# Lab notes on a minibinder for a sea-star lipase member H-like protein

The target was lipase member H-like from Asteroidea; the sequence shown may be one domain of it.

Target sequence: MKELKDQLLTTENLNVFIVDWGAGARNLYGQSVQNIRVVGRVIARFMQFLNTQTGANFARMHLIGHSLGAHIAGYAGAFQPGIGRITGLDAAGPNFSGNDPACRLDPTDAIFVDAIHTDAEVLGLGIVQPVGHMDFYPNGGKEQPGCPATVGDVILDPMEVSCSHSRVLQLFTDSLNSSQCQFISYPCRSWDDFVDGKCNDCGLMGCPRMGYWADLSLASGSFYLRTGQGSPFCKV

Starting binder: DDDDDRKMILIIFYNIDPDKINKLLESHKLFPDPIDYTFELDGKVITLRIFLKGPDGDDDGFYTEEETEEIIREIDGR

Here is the predicted structure of the unmutated complex.
């Protein structure tokens, strides 16, 4: 997130508000899940404060959250309708898979919701189901290239660091430089169809870009692509 | 050696004077108890650190469903 903030400030003339909700004592995952609605309401209060005090437009605000932070951003958008964009970066899976959309990030939480899935499997840290208007599955949304395979280990805590779960931050950061990284993605029903070469038609809406510039597209649904093993990850 | 970036949310917005926001944040109590917070301004970046307190003021940040609903009502100003 801090590298992403630095790259954002060099890419566009914008302001960044950082909500650090992890300050203080380390919490168990279950305790963290209990607190996310409060954090979402705090964010909504700040956005409302900006609107009231400065005239800041909700439709021009963009929330970016990783793991549990994606669901916090969802709650914030639910508490304040009309938020322009929410980007979920490998939104947390444990305790959220199959939940009511009101209890997780979903497309109703902003005008535009995009999500990138990088550790999205049954025993992974990321949610498998689509949660946005556009959902991107680089490399199938599972094990990311250049990450070690997890063998025999089960990670049930999304607050734990994993290579694939964290890779999404590097992918999104690389996407900011549109002259070098465009992450062209393809509408597709599944990774298997993509691998079989069945998803090579961009259709009427074109092939969207995964990452920061995804909102240039009017497409919706699930999108697949391949990435490289190291930065710039758009070089396969 | 690292900050846990997974406990950070970014809000991107445009064309706001950060010095104006800093003055407003200093002159307003933005959140009710039990939400403790600090903020800092660094150029175009405002960092809000929140410390979620339990009902007895312990700093583990754990809330029950009932406490969550009460805090939300207080933030709403009701």
């Amino acid at each position: 997130m801090k590298e992403l903030k630095d790259q954002l400030l060099t890419t566009e003339n914008l302001n960044v508000f950082i909500v650090d909700w992890g300050a203080g004592a380390r919490n168990l995952y279950g305790q963290s899940v209990q607190n996310i609605r409060v954090v979402g309401r705090v964010i909504a209060r700040f956005m409302q404060f900006l609107n009231t005090q400065t005239g800041a437009n909700f439709a021009r605000m963009h929330l970016i959250g990783h793991s549990l932070g994606a669901h916090i951003a969802g709650y914030a958008g639910a508490f304040q309708p009309g938020i322009g964009r929410i980007t979920g970066l490998d939104a947390a899976g444990p305790n959220f898979s199959g939940n009511d959309p009101a209890c997780r990030l979903d497309p109703t939480d902003a005008i535009f919701v995009d999500a990138i899935h990088t550790d999205a499997e049954v025993l992974g840290l990321g949610i498998v189901q689509p949660v946005g208007h556009m959902d991107f599955y680089p490399n199938g949304g599972k094990e990311q290239p250049g990450c070690p395979a997890t063998v025999g280990d089960v990670i049930l805590d999304p607050m734990e660091v994993s290579c694939s779960h964290s890779r999404v931050l590097q992918l999104f950061t690389d996407s900011l430089n549109s002259s070098q990284c465009q992450f062209i993605s393809y509408p597709c029903r599944s990774w298997d169809d993509f691998v079989d070469g069945k998803c090579n038609d961009c259709g009427l809406m074109g092939c969207p870009r995964m990452g920061y510039w995804a909102d240039l597209s009017l497409a919706s649904g699930s999108f697949y692509l391949r990435t490289g093993q190291g930065s710039p990850f758009c070089k396969v | 050696d690292d900050d846990d970036d997974r406990k950070m949310i970014l809000i991107i917005f445009y064309n706001i004077d950060p010095d104006k926001i800093n003055k407003l944040l200093e002159s307003h109590k933005l959140f009710p108890d039990p939400i403790d917070y600090t903020f800092e301004l660094d150029g175009k970046v405002i960092t809000l650190r929140i410390f979620l307190k339990g009902p007895d003021g312990d700093d583990d940040g754990f809330y029950t469903e009932e406490e969550t609903e009460e805090i939300i009502r207080e933030i709403d100003g009701r």

Every structure and binding effect below was computed, not measured, and would need to be confirmed at the bench.

## The first strand and the edges beside it

The first mutant carried leucine in place of Ile11, methionine in place of Phe13 and tyrosine in place of Ile16. Ile11 had packed on the target's Phe17, Ile43 and Leu63, Phe13 on its Asn15, Phe17 and Leu50, and Ile16 on its Thr54 and Ala56. The trio was predicted to be beneficial and became the working design. Leu11 now reached target Phe46, Met47 and Met61, and Met13 added Ala56 and Met61, while Tyr16 kept its old contacts. The likely reason is that two flexible side chains covered more of a greasy patch, though the three changes were not separated.

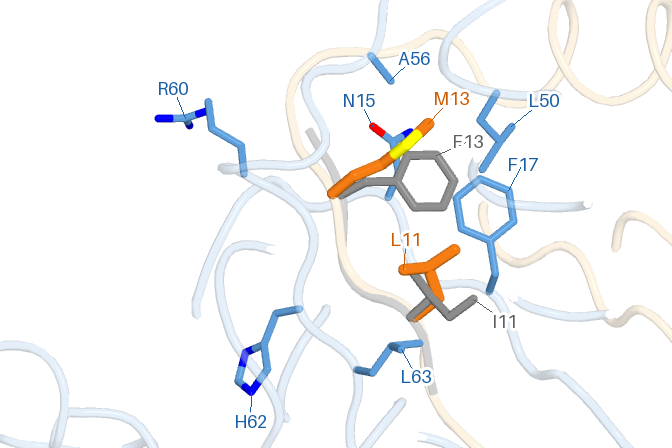
Leucine in place of Ile11 and methionine in place of Phe13 (old side chains gray, new ones orange, target blue), with target Asn15, Phe17, Leu50, Arg60, Ala56, His62 and Leu63. Here and below, any dashes link polar atoms that lie close in one sampled model; only those that persist from model to model count as bonds in the text.

The next mutant put tyrosine in place of Leu10, which had packed on the target's Met1, Leu4 and Ile18, and methionine in place of Ile72, a helix residue against its Arg37, Arg41 and Phe79. Computed binding went down sharply, and the working design stayed as it was. Tyr10 gained target Lys5 and Leu8, but Met72 kept only Arg37, and the whole pose shifted. The poorer fit of Met72 may be to blame.

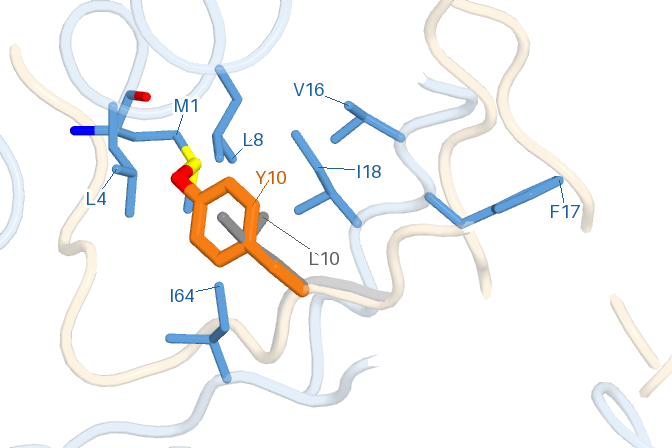
Tyrosine in place of Leu10, with target Met1, Leu4, Leu8, Val16, Phe17, Ile18 and Ile64.

Tyrosine in place of Leu10 was then tried again, this time with proline in place of Gly61, a loop residue whose backbone hydrogen-bonded to the target's Asn35. This mutant was superior by the score, and both substitutions were carried forward. Tyr10 packed on target Leu4, Lys5, Leu8, Val16, Ile18 and Ile64, and Pro61 kept the bond to Asn35. Tyrosine's larger ring probably covered more of the surface than leucine had.

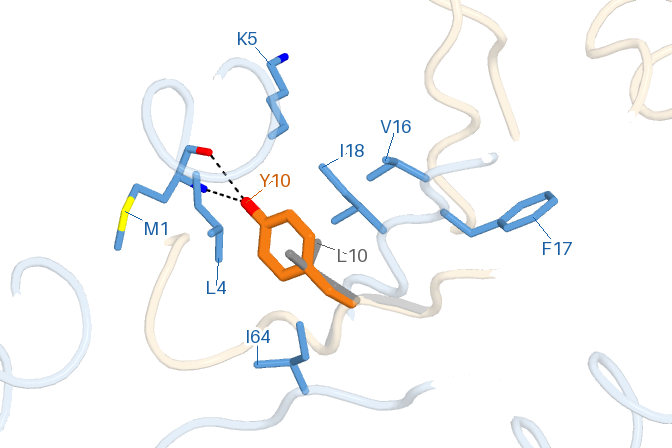
Tyrosine in place of Leu10, with target Met1, Leu4, Lys5, Val16, Phe17, Ile18 and Ile64.

## The loops, the third strand and the second helix

One mutant had tyrosine in place of Leu30, which lay against the target's Phe46 and Phe49, and leucine in place of Phe62, which lay against its Gln31. It was predicted to bind far more weakly, and neither substitution was kept. Neither new side chain held a steady contact with the target. Losing Leu30's greasy contact with the two phenylalanines is a plausible cause.

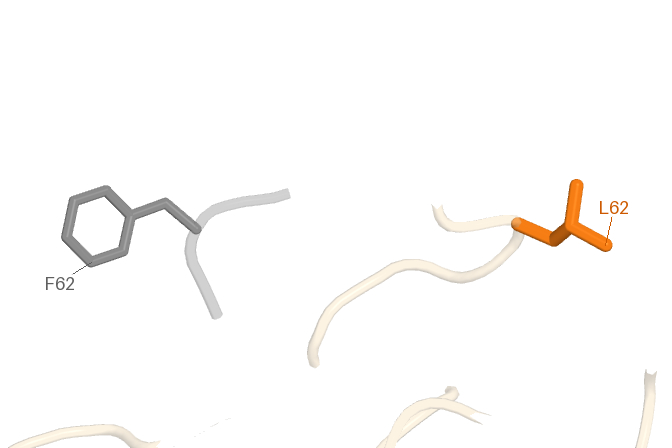
Leucine in place of Phe62, with the old binder laid onto the new pose and no target residue close enough to be drawn.

Glutamine then went in at two places: in place of Leu48, a strand residue paired through its backbone with the target's Ile18 and Asp20 and packed on its Phe46, and in place of Glu69, which formed a salt bridge with its Arg37. The pair was predicted to be strongly deleterious, so the working design was unchanged. Both positions lost their contacts as the pose shifted. Uncharged glutamine could not replace the salt bridge, which may explain part of the drop.

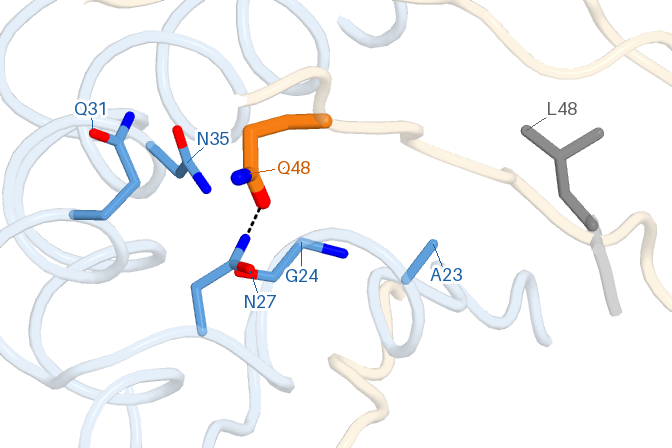
Glutamine in place of Leu48, with the old binder laid onto the new pose and target Ala23, Gly24, Asn27, Gln31 and Asn35.

The following mutant combined histidine in place of Tyr16, arginine in place of Lys44, lysine in place of Arg49 and aspartate in place of Phe62. Tyr16 had touched the target's Thr54 and Ala56, Lys44 had made only slight contact, Arg49 had paired with its Asp20, and Phe62 had lain on its Gln31. The set was predicted to be neutral and was not carried forward. His16 kept Ala56, Arg44 hydrogen-bonded to target Asn13 and Leu14, Lys49 still touched Asp20, and Asp62 hydrogen-bonded to Ser32. New polar contacts may simply have offset those lost.

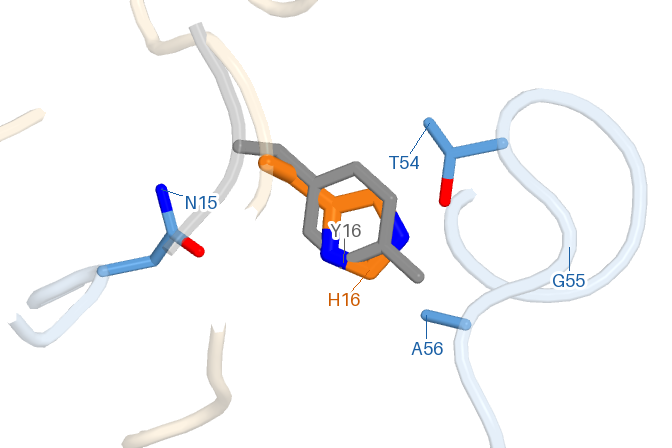
Histidine in place of Tyr16, with target Asn15, Thr54, Gly55 and Ala56.

Next came alanine in place of Leu52, which packed on the target's Asn35, and isoleucine in place of Phe62, still against its Gln31. By the score this mutant was much inferior, and the working design stood. Ala52 touched target Phe17 instead, and Ile62 found no steady partner. Alanine's small size probably left less surface buried.

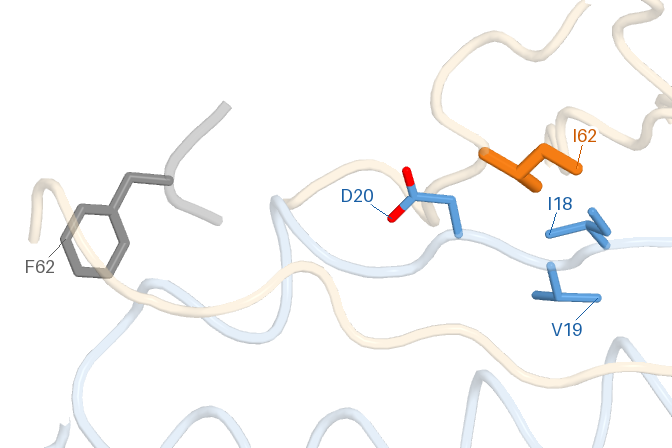
Isoleucine in place of Phe62, with the old binder laid onto the new pose and target Ile18, Val19 and Asp20.

Another mutant had tryptophan in place of Met8, phenylalanine in place of Ile46, valine in place of Ile50 and threonine in place of Pro61. Met8 had packed on the target's Ile18 and Asp20, Ile46 on its Phe17 and Ile50 on its Val42, while Pro61 held its Asn35 through the backbone. Computed binding fell a long way, and all four substitutions were dropped. Trp8 moved to target His66 and Leu169, Phe46 kept its contacts, Val50 lost Val42, and Thr61 lost Asn35. Tryptophan was perhaps too bulky for methionine's place.

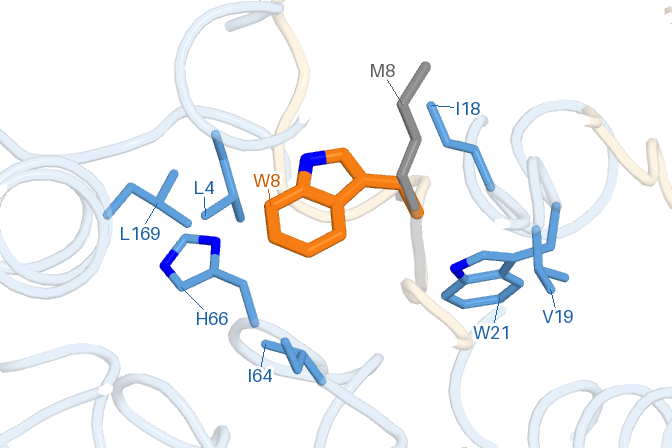
Tryptophan in place of Met8, with target Leu4, Ile18, Val19, Trp21, Ile64, His66 and Leu169.

## The N-terminal end and the greasy face of the first strand

Serine was placed at Met8, again the residue on the target's Ile18 and Asp20, and tryptophan at Asp76, which formed a salt bridge with its Arg41. The mutant was predicted to be markedly deleterious and was set aside. The model gave no reliable placement, so new contacts could not be read. Tryptophan has no charge to offer Arg41, which may have contributed.

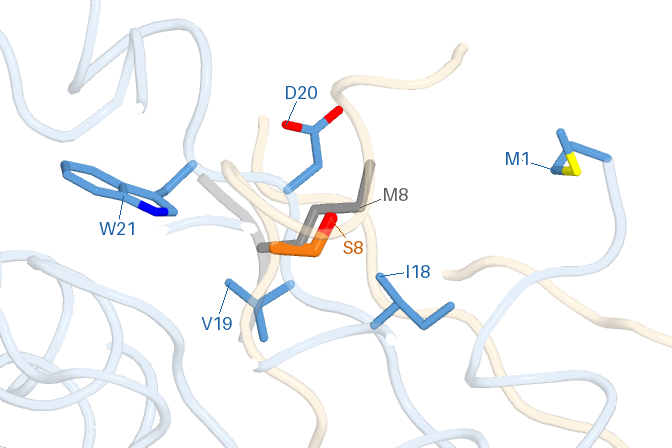
Serine in place of Met8, with target Met1, Ile18, Val19, Asp20 and Trp21.

A further mutant took glycine in place of Asp5, leucine in place of Ile9, leucine in place of Met13 and threonine in place of Ile21. Asp5 had packed on the target's Leu169, Ile9 on its Trp21, Ile43, Gly69 and Ile72, Met13 on its Phe17, Leu50 and neighbors, and Ile21 on its Phe17. The prediction was for much weaker binding, and nothing was kept. With no trustworthy pose, the contacts do not explain the result.

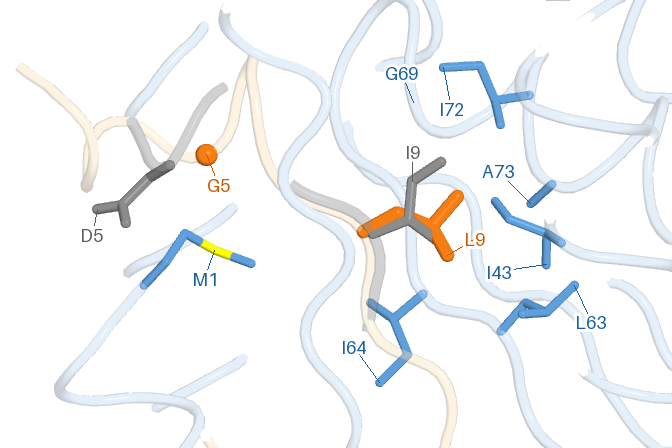
Leucine in place of Ile9 and glycine in place of Asp5, with target Met1, Ile43, Leu63, Ile64, Gly69, Ile72 and Ala73.

Then methionine replaced Asp5, tryptophan replaced Met13, and phenylalanine replaced both Tyr16 and His28. The old residues had met, in turn, the target's Leu169; its Phe17, Leu50, Ala56 and Met61; its Thr54 and Ala56; and its Phe49 and Gln53. This mutant was far inferior by the score, leaving the working design in place. Met5 gained target Met1 and Leu4, and Phe28 gained Arg45 and Phe46, but Trp13 lost Ala56, and Phe16 touched only Asn13. Phe16's loss of its old contacts may have outweighed the added grease.

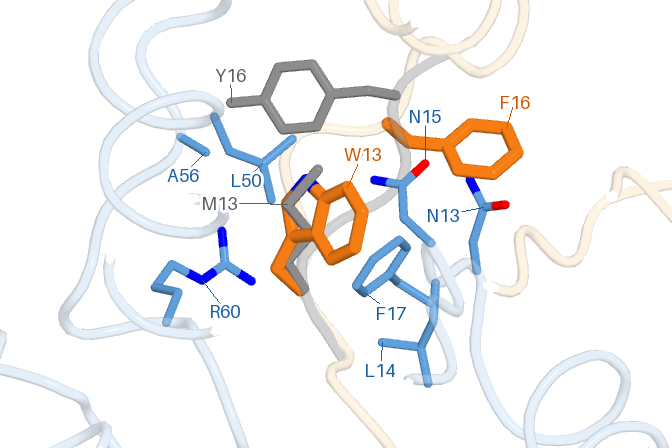
Tryptophan in place of Met13 and phenylalanine in place of Tyr16, with target Asn13, Leu14, Asn15, Phe17, Leu50, Ala56 and Arg60.

## The charged rim, the helices and the outer loops

This mutant joined glutamate in place of Asp5, lysine in place of Tyr14, aspartate in place of Phe62 and leucine in place of Arg78. Asp5 had packed on the target's Leu169, Tyr14 on its Arg60 and Phe62 on its Gln31, while Arg78 sat near its Arg45, like charge beside like. Computed binding went up, and the four became part of the working design. Glu5 added a hydrogen bond to the backbone of target Leu4, Lys14 formed a salt bridge with Glu12, Asp62 hydrogen-bonded to Ser32, and Leu78 packed on Arg45. Better-matched charges are the likely reason, with no single change isolated.

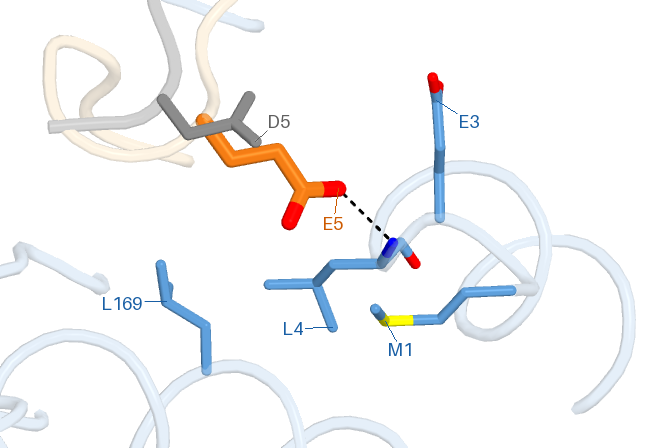
Glutamate in place of Asp5, with target Met1, Glu3, Leu4 and Leu169.

Next were tryptophan in place of Tyr10, glutamate in place of Leu24, leucine in place of Glu69 and glycine in place of Ile75. Tyr10 had packed on the target's Leu4, Lys5, Ile18 and Ile64, Leu24 on its Phe49 and Gln53, and Ile75 on its Arg41 and Arg45; Glu69 had its salt bridge with Arg37. The mutant was predicted to bind far more weakly and went no further. Trp10 swapped target Lys5 for Leu169, Glu24 stayed on Phe49 and Gln53, Leu69 packed on Arg37 and its neighbors, and Gly75 kept only a backbone hydrogen bond to Arg45. Loss of the charge at position 69 may have hurt.

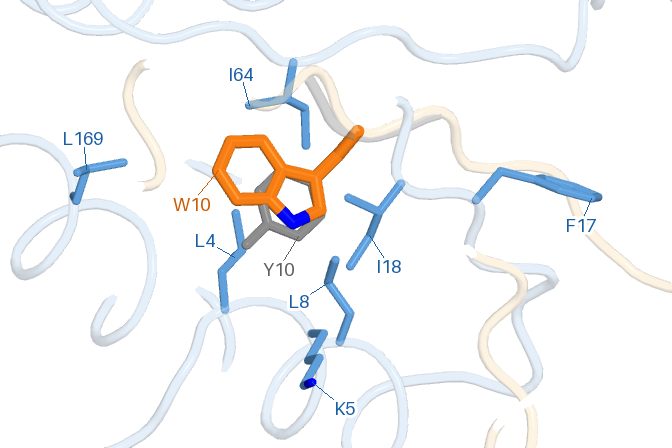
Tryptophan in place of Tyr10, with target Leu4, Lys5, Leu8, Phe17, Ile18, Ile64 and Leu169.

Phenylalanine in place of Arg6, asparagine in place of Ile9 and serine in place of Ile21 followed. Arg6 had packed on the target's His66 and Val161, Ile9 on its Trp21, Ile43, Gly69 and Ile72, and Ile21 on its Phe17. Predicted binding dropped severely, so the working design was retained. No dependable pose emerged to show new contacts. Polar asparagine was probably a poor match for the greasy surroundings of Ile9.

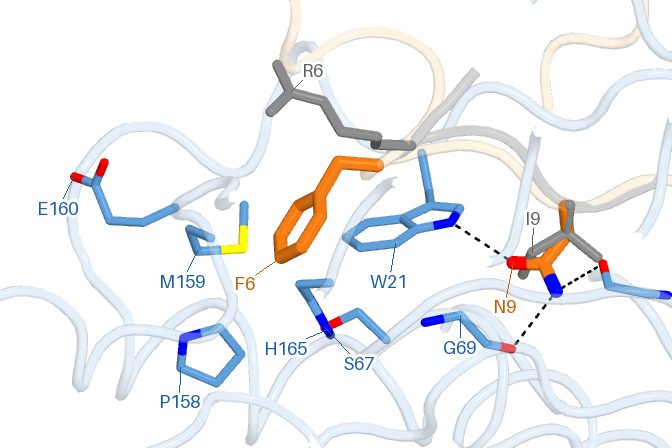
Asparagine in place of Ile9 and phenylalanine in place of Arg6, with target Trp21, Ile64, Ser67, Gly69, Pro158, Met159, Glu160 and His165.

Another mutant had valine in place of Pro18, histidine in place of Arg49 and threonine in place of Asp60. Pro18 had scarcely met the target's Asn15, Arg49 had its salt bridge with Asp20, and Asp60 had packed on Ala25 and Arg26 and hydrogen-bonded to Arg26 and Gln31. The score barely moved: a neutral prediction, and no change to the working design. Val18 did no more than Pro18, His49 still hydrogen-bonded to target Asp20, and Thr60 touched Arg26 and Asn27. The surviving polar contact with Asp20 may have helped hold binding level.

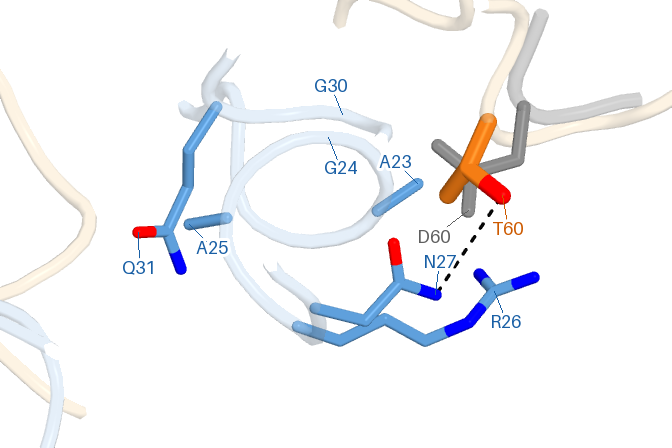
Threonine in place of Asp60, with target Ala23, Gly24, Ala25, Arg26, Asn27, Gly30 and Gln31.

## The best design and what this target wants

The best design overall was the mutant that brought in Glu5, Lys14, Asp62 and Leu78, on top of Tyr10, Leu11, Met13, Tyr16 and Pro61. It was predicted to bind far more tightly than the starting binder.

Final binder: DDDDERKMIYLIMKNYDPDKINKLLESHKLFPDPIDYTFELDGKVITLRIFLKGPDGDDDPDYTEEETEEIIREIDGL

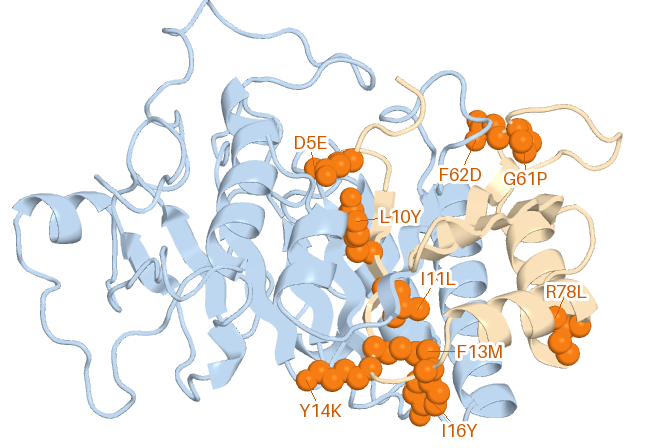
The whole final complex, target pale blue and binder pale orange, with the side chains that differ from the start shown as orange spheres.

The predictions favor a first strand with a greasy face: Met8, Ile9, Leu11 and Met13, with Tyr10 over the target's Leu4, Ile18 and Ile64. Every replacement tried at Met8, Ile9 or the later Met13 came in a mutant that fell far, as did both polar replacements of Ile21, though always alongside other changes. Leu30, Leu48, Leu52 and Ile72 also seem best left greasy and close to their present size.

Around that core, charge matching looks useful. Glu69 and Asp76 face target arginines, and both mutants that removed Glu69's charge did badly. Lys14 suits target Glu12. Position 49 appears tolerant, provided it can still meet Asp20. At position 62, aspartate appeared in a neutral set and a beneficial one, while leucine and isoleucine appeared only in poor ones.

The predictions advise against polar or shortened side chains in the greasy core, extra bulk at Met8, and loss of charge opposite the target's arginines. Since most substitutions were tested in groups, these remain leanings to be checked one change at a time.